Designing a minibinder for a gamma-glutamylcyclotransferase family protein

The target is a gamma-glutamylcyclotransferase family protein from Rhabditida, or possibly one domain of it. Its site consists mostly of loops, with parts of helices and strands, and mixes aromatic, aliphatic and charged side chains. All structures and outcomes here come from computation, and none from experiment.

Target sequence: MNANSLVFVYGTLKTGEPNCEVMRNPKTGEHRLVGCARTVTRYPLLVASKYNIPFCLEQPGTGHRIRGEVYEVDDVKMNALDQLEAHPHFYRRQLQQVEMDSGQMLMAWIYLLPSWKPELLQEGSEFMDDYTSQGPHGRPYVDR

Starting 63-residue binder: MIFFFKNLSVEELIELLKEYMEPDAYFNLAKKIKEDYELENIEPPKELIEFLKKAKEEMKKSY

The two are predicted to dock like this:
């Protein structure tokens, strides 16, 4: 058995969100949904730009404990996710503790934006703990 | 390529990066995108090449 990684997703890759098919596509590797979880550390999560993209910022201690899903993925899928998120050039993934809904504590990779101009916060939504494209922020993801 | 960029043109991507990112943060991303064009044997857009030149110059001015 090859060693697999755990990845925590909080945005459009989640079940029922606009890009969930990227996780499910077997041509980009193997995946298994482990369950729902929240980050132990608080992070800012907001929707910004005219494309209404969710951003989770590397500012630990600010915002909320982020709700999302943990997936077990093989190396092929992890590489596909790294390319999709432009790791490490844009998003940078970190191994962080998450609390599963069961109460189990796991370490999982999370993609966080390591730097940003003030305009992101000034023009973005309020911070949220649970992103959905159709959520109360009123800024549905622009899927072109 | 990039999940949140999969539906953006190069021009739209450049606009987003300039609005929300500092040059040192986006230089490597823009360089990677240029390399992807070259791997596909497609000439990179002039806007991307010019953007890279400006980003490199701005990184030098920071010191």
């Amino acid at each position: 058995m090859n060693a697999n990684s755990l990845v925590f997703v909080y945005g459009t890759l989640k079940t029922g969100e606009p890009n969930c098919e990227v996780m499910r596509n077997p041509k980009t590797g193997e995946h298994r949904l482990v369950g729902c979880a929240r980050t132990v550390t608080r992070y800012p999560l907001l929707v910004a730009s005219k494309y209404n993209i969710p951003f989770c910022l590397e500012q630990p201690g600010t915002g909320h404990r982020i709700r999302g899903e943990v997936y077990e993925v093989d190396d092929v899928k992890m590489n596909a996710l790294d390319q999709l998120e432009a790791h490490p050039h844009f998003y940078r993934r970190q191994l962080q503790q998450v609390e599963m809904d069961s109460g189990q504590m796991l370490m999982a990779w999370i993609y966080l934006l390591p730097s940003w101009k003030p305009e992101l916060l000034q023009e973005g939504s309020e911070f949220m703990d649970d992103y959905t494209s159709q959520g109360p922020h009123g800024r549905p993801y622009v899927d072109r | 390529m990039i999940f949140f960029f999969k539906n953006l043109s190069v021009e739209e991507l450049i606009e987003l990066l300039k609005e929300y990112m500092e040059p040192d943060a986006y230089f490597n991303l823009a360089k990677k995108i240029k390399e992807d064009y070259e791997l596909e044997n497609i000439e990179p857009p002039k806007e991307l090449i010019e953007f890279l030149k400006k980003a490199k110059e701005e990184m030098k001015k920071s010191y």

At the start, the binder's first helix lays Phe3, Phe4 and Phe5 across target Asn19, Ile53, Leu84 and Phe90. Its second helix sets Tyr20 against target Ser49, Glu119 and Leu120, and its third reaches target Ala86, His89 and Phe90. Each round makes substitutions in the parent sequence, meaning the best binder so far, and is compared with it.

In round 1, what do Ile2Phe, Met21Gly and Glu22Gln do together?

Result: The variant ranks worse and is dropped. In the parent, the binder's loop residues Met21 and Glu22 rest on the target, the former on Phe90 and Leu113, the latter on Lys117. Glycine has no side chain to offer there, but the variant cannot be placed reliably, so the cause is uncertain.

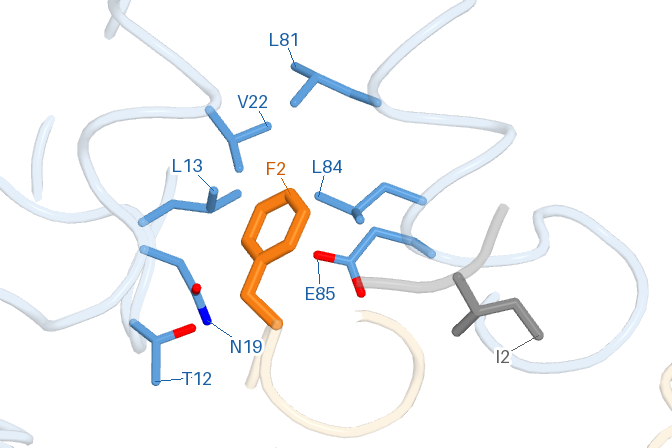
Ile2Phe is overlaid on the earlier pose near target Leu84 and Glu85, with the old side chain gray, the new one orange and target residues blue. These views use one predicted model apiece and draw its polar contacts as dashes; the text follows the consensus of the predictions, so the two can differ.

How does the binder fare with Glu19Lys and Met21Phe in round 2?

Result: The pair is predicted to boost binding and is carried forward. In the second helix, binder Glu19 sits near the similarly negative target Glu123, whereas Lys19 forms a salt bridge with it. Binder Phe21 keeps methionine's contacts and also reaches target Phe55 and Trp116. Both the matched charge and the fuller hydrophobic packing plausibly help.

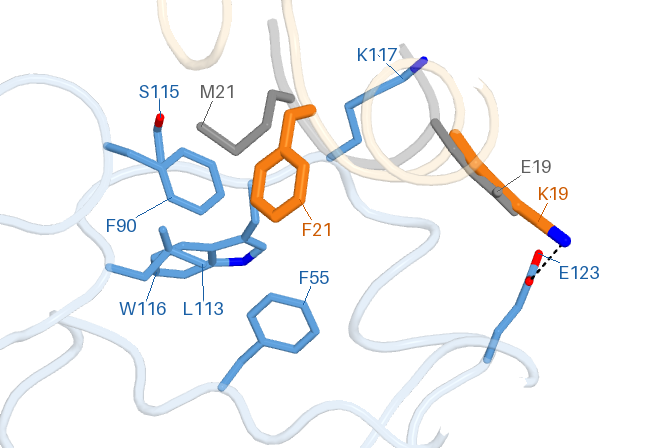
Met21Phe and Glu19Lys appear with target Phe55, Phe90, Leu113, Trp116 and Glu123.

Round 3 makes Ile2Leu and Asn7Lys in the first helix. What follows?

Result: This design ranks better and becomes the parent sequence. Binder Ile2 only grazes the target, but Leu2 packs against target Leu84, and their backbones form a hydrogen bond. Binder Met1 also gains a backbone bond to that leucine and settles on target Ile53 and Phe55. Binder Lys7 trades asparagine's hydrogen bonds to target Tyr141 and Asp143 for a salt bridge with Asp143 and packing on Arg144. Either substitution could account for the gain.

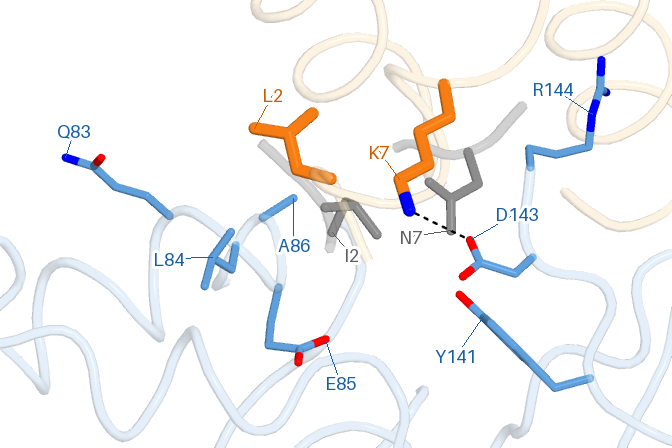
Ile2Leu and Asn7Lys are shown with target Leu84, Tyr141, Asp143 and Arg144.

What comes of Lys19Trp and Lys32His in round 4?

Result: Predicted binding diminishes, so the parent stays. Binder Trp19 packs against target Glu119 and Glu123, but offers Glu123 a hydrogen bond in place of the salt bridge. In the third helix, binder His32 gains contact with target Gln83 and Ala86, while binder Asn28 loses its hydrogen bond to target His89 and binder Leu29 leaves target Ala86. The new contacts apparently do not repay these losses.

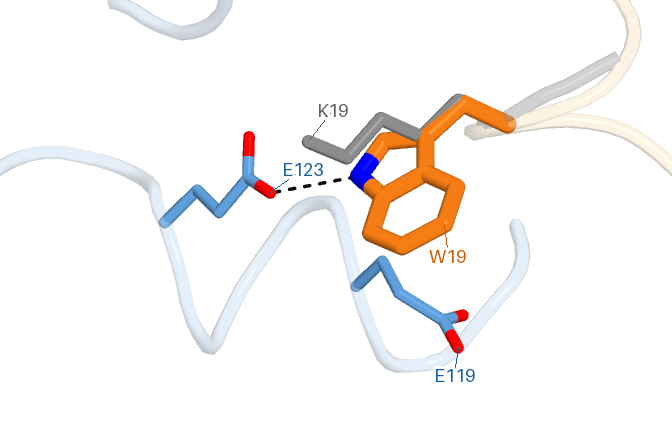
Lys19Trp is shown beside target Glu119 and Glu123.

Where do Met1Asn, Lys18Val and Asn28His leave the design in round 5?

Result: It ranks worse, and none is kept. Binder Met1 lies among target Ile53, Phe55, Phe90 and Tyr91. The shorter, polar Asn1 bonds to the target backbone but retains only the Tyr91 packing, probably a poor exchange in so hydrophobic a spot. Binder His28 lacks the hydrogen bond to target His89, while binder Val18 preserves the backbone bond to target Lys117.

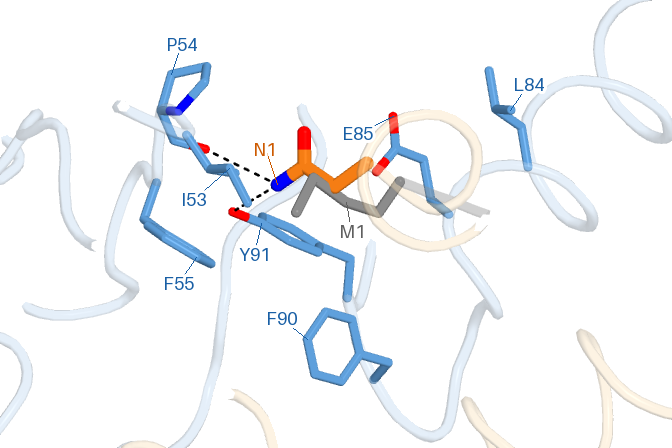
Met1Asn appears among target Ile53, Phe55, Phe90 and Tyr91.

Round 6 pairs Leu2Ala with Phe21Tyr. How does that compare?

Result: The variant ranks far worse and is set aside. Binder Ala2 loses both the packing and the backbone bond with target Leu84, bonding to Glu85 instead, and binder Met1 comes away from target Phe55 and Phe90. Binder Tyr21 no longer reaches target Phe55, perhaps because its hydroxyl is awkward to bury. Either change could be responsible.

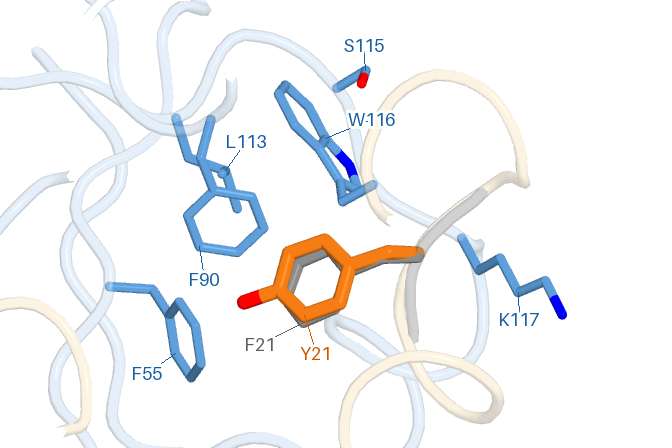
Phe21Tyr is drawn with target Phe55, Phe90 and Leu113.

What happens with Phe21Val and Ala25Phe in round 7?

Result: They are predicted to diminish binding sharply, and the parent stands. The small binder Val21 touches target Phe90 but loses Phe55 and Leu113. From the third helix, binder Phe25 gains packing on target His89, Phe90 and Pro114, yet the binder shifts and its Met1 loses target Ile53, Phe55 and Phe90. A ring at position 25 does not seem to replace the one at 21.

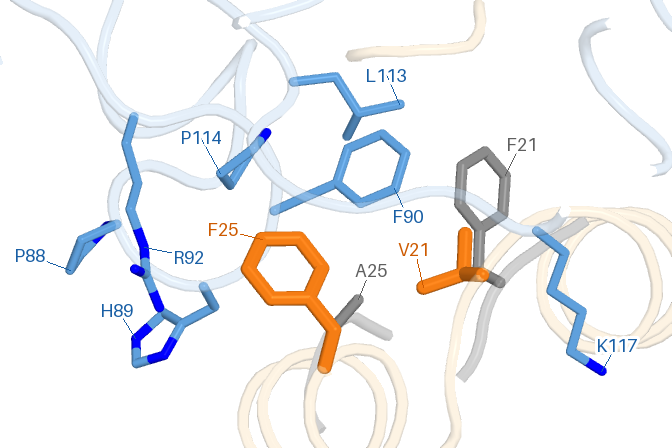
Phe21Val and Ala25Phe are shown near target His89, Phe90, Leu113 and Pro114.

In round 8, what is the effect of Lys7Gln and Phe21Ser?

Result: The design ranks far worse and is dropped. Neutral binder Gln7 turns to target Tyr141, giving up the salt bridge with target Asp143. Binder Ser21, small and polar, scarcely reaches the hydrophobic patch that phenylalanine covers. A charge pair and a large packing surface vanish together, so their costs cannot be separated.

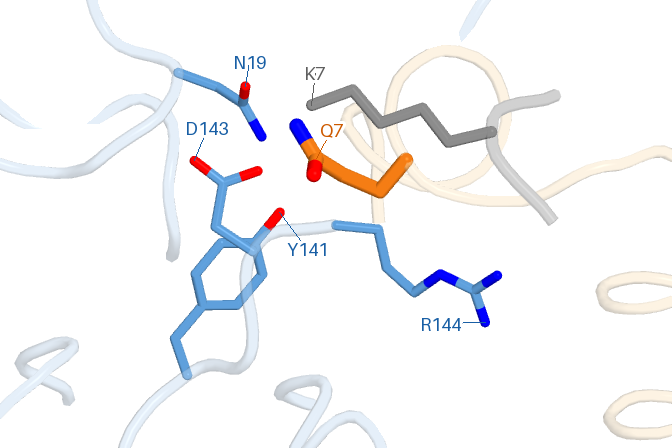
Lys7Gln appears with target Tyr141, Asp143 and Arg144.

How do Leu2Lys, Tyr20Pro and Leu29Phe perform in round 9?

Result: This combination ranks far worse, leaving the parent unchanged. No dependable bound arrangement emerges, so only the old contacts offer clues. Besides its packing, binder Tyr20 hydrogen-bonds to target Glu123 and, backbone to backbone, to target Lys117. Proline lacks the aromatic ring, hydroxyl and backbone NH and may distort the helix, although the other substitutions also alter packed residues.

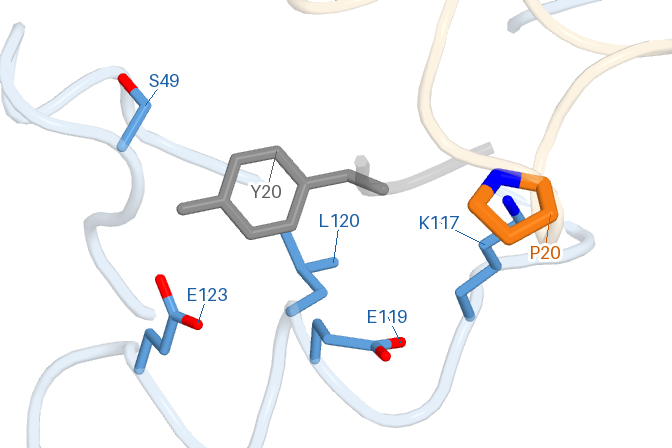
Tyr20Pro is overlaid on the earlier pose near target Ser49, Lys117, Leu120 and Glu123.

Round 10 brings Phe4Met, Tyr20Arg and Glu22Trp. What do they do?

Result: Predicted binding diminishes greatly, and all are discarded. Binder Phe4 spans target Tyr51, Ile53, Tyr141 and Arg144, whereas Met4 meets only Thr12 and Ile53. Binder Arg20 forms a salt bridge with target Glu123 but loses Ser49 and Glu119, and binder Trp22 adds contact with target Trp116. The binder moves, and its Glu12 loses a salt bridge with target Arg144. The original rings may help hold it in position.

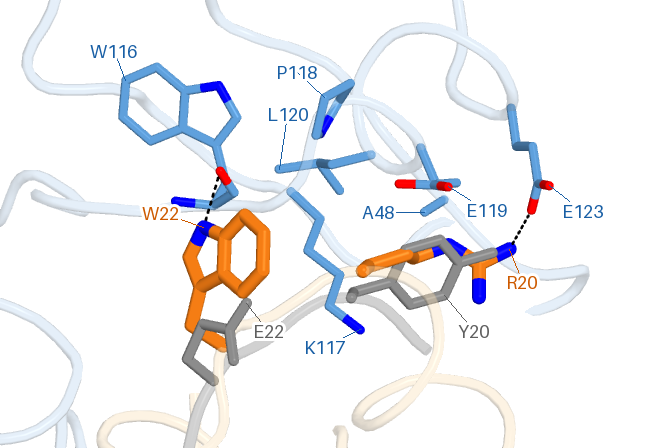
Tyr20Arg and Glu22Trp are drawn with target Trp116, Lys117, Leu120 and Glu123.

What do Leu16Tyr and Asp24Leu yield in round 11?

Result: The variant ranks far worse and is not kept. In the second helix, binder Tyr16 extends leucine's contact with target Tyr51 to Ser49, Ile53 and Phe55. Binder Asp24 barely meets the target, and Leu24 finds no lasting partner. Elsewhere, binder Phe4, Asn28 and Leu29 lose interactions. Crowding or an exposed leucine might contribute, but the contacts do not clearly explain so large a drop.

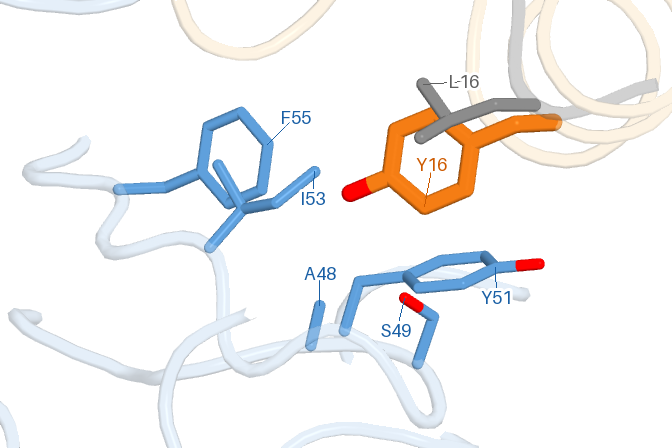
Leu16Tyr is shown with target Ser49, Tyr51, Ile53 and Phe55.

How does round 12, with Phe3Asn, Glu22Pro and Leu29Ile, turn out?

Result: The substitutions are predicted to boost binding and enter the parent sequence. Binder Asn3 replaces packing on target Asn19 with a hydrogen bond, a natural match between amides, and still touches target Leu84. Binder Pro22 rests on target Ser115 and Trp116 instead of Lys117 and may stiffen the loop. Binder Ile29 keeps target Phe90 but releases Ala86. The credit belongs to the set.

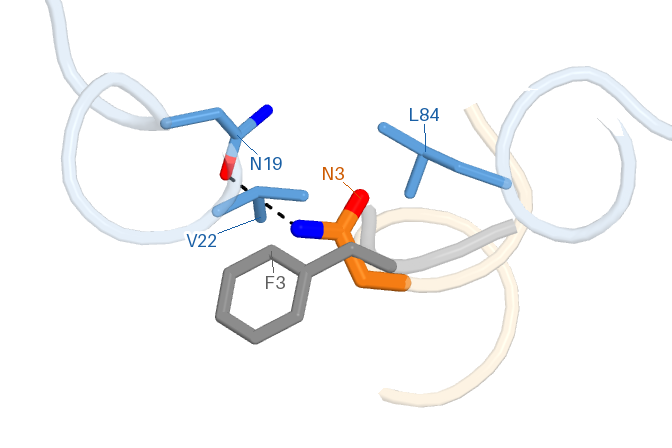
Phe3Asn appears beside target Asn19, Val22 and Leu84.

What changes with Phe5Leu and Phe21Ile in round 13?

Result: The design ranks worse, so the parent remains. Binder Leu5 touches target Phe90 just as Phe5 does. Binder Ile21 holds target Phe90 and Leu113 but misses Phe55, which suggests that position 21 needs reach and shape as well as hydrophobicity.

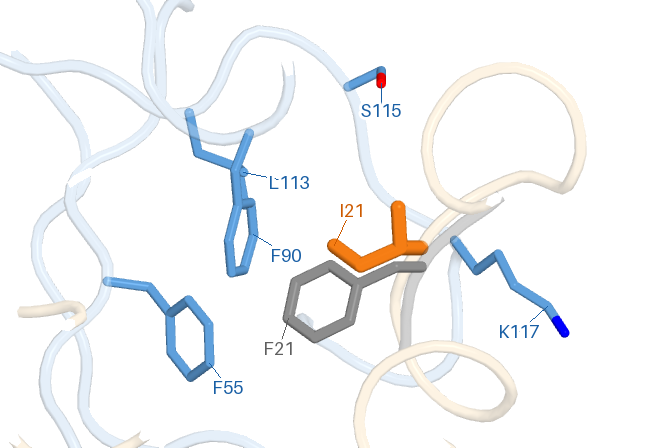
Phe21Ile is drawn with target Phe55, Phe90 and Leu113.

Round 14 restores starting residues through Asn3Phe and Lys7Asn. What is the outcome?

Result: The reversal is predicted to diminish binding markedly and is rejected. Binder Phe3 packs against target Asn19, Val22 and Leu84 but cannot make asparagine's hydrogen bond. Binder Asn7 still touches target Asp143 and Arg144, without the salt bridge, and binder Phe4 loses target Tyr51 and Arg144. Matched polar partners seem to matter more here than contact alone.

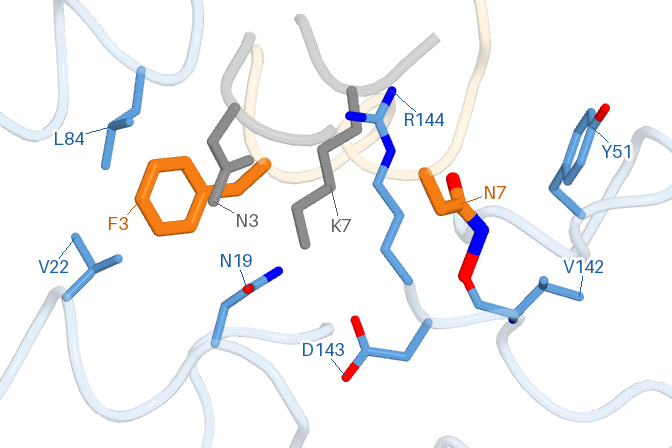
Asn3Phe and Lys7Asn are shown with target Asn19, Val22, Leu84, Asp143 and Arg144.

In round 15, how do Ala25Thr and Lys32Ile in the third helix affect the design?

Result: It ranks better, and both are carried forward. Binder Ala25 only brushes target Phe90, while the somewhat larger Thr25 packs against it. Binder Ile32 gives up the hydrogen bond that lysine makes to target Gln83 in this parent and hardly touches target Ala86. The added packing is a plausible source of the gain, though an effect of isoleucine within the binder cannot be excluded.

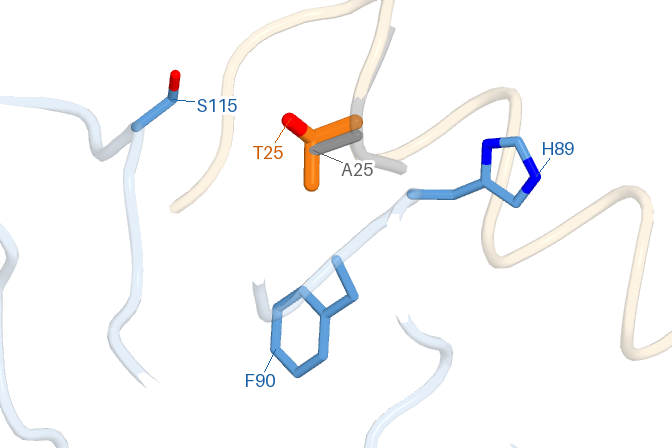
Ala25Thr appears near target His89, Phe90 and Ser115.

What do Asn3Phe and Leu8Ile bring in round 16?

Result: The variant ranks worse and is dropped. The binder's loop residue 8 contacts target Tyr51 either way, while binder Phe3 again forfeits the hydrogen bond to target Asn19. Together with rounds 12 and 14, this points toward asparagine at position 3, although that position never changes alone.

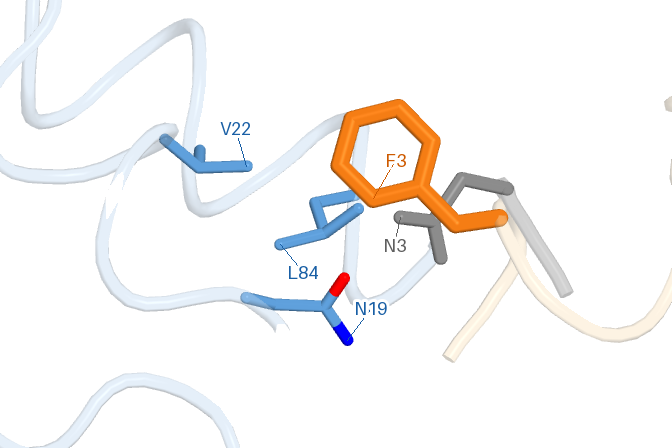
Asn3Phe is drawn beside target Asn19, Val22 and Leu84.

The best design overall comes from round 15. It carries Ile2Leu, Phe3Asn, Asn7Lys, Glu19Lys, Met21Phe, Glu22Pro, Ala25Thr, Leu29Ile and Lys32Ile, ranks far better than the start, and has a confidently predicted interface.

Final sequence: MLNFFKKLSVEELIELLKKYFPPDTYFNIAKIIKEDYELENIEPPKELIEFLKKAKEEMKKSY

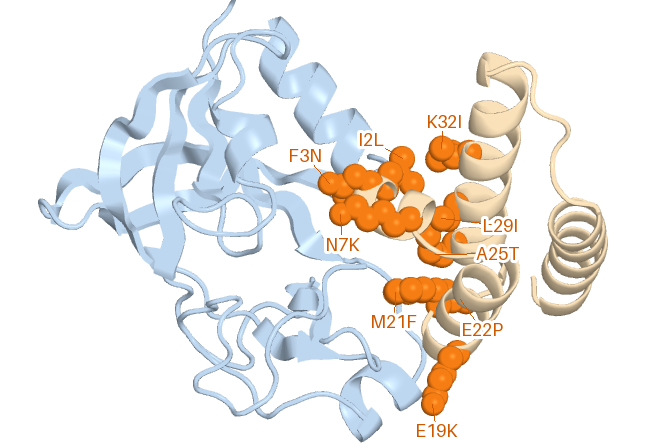
The final complex shows the target in pale blue and the binder in pale orange, with side chains that differ from the start as orange spheres.

What does this target want from a binder? Because substitutions always come in groups, the lessons for single positions are inferences. The predictions favor hydrophobic cover over target Ile53, Phe55, Phe90 and Leu113. Phenylalanine at binder position 21 is the only residue tried there that is seen to pack on target Phe55. Binder Met1 and Phe4 extend this cover, Phe5, Thr25 and Ile29 gather around target Phe90, and binder Leu2 holds target Leu84. Binder Tyr20 supplies both an aromatic surface and hydrogen bonds, and Pro22 rests against target Ser115 and Trp116.

Around that core, the predictions favor matched polar partners: lysines at binder positions 7 and 19 for target Asp143 and Glu123, and asparagine at position 3 for target Asn19. They disfavor designs that remove those pairings, shrink or add polarity to positions 1, 2 or 21, or replace the rings at 4 and 20. Designs adding large rings at 16, 19 or 25 also rank worse, so extra contact alone is a poor guide to predicted binding.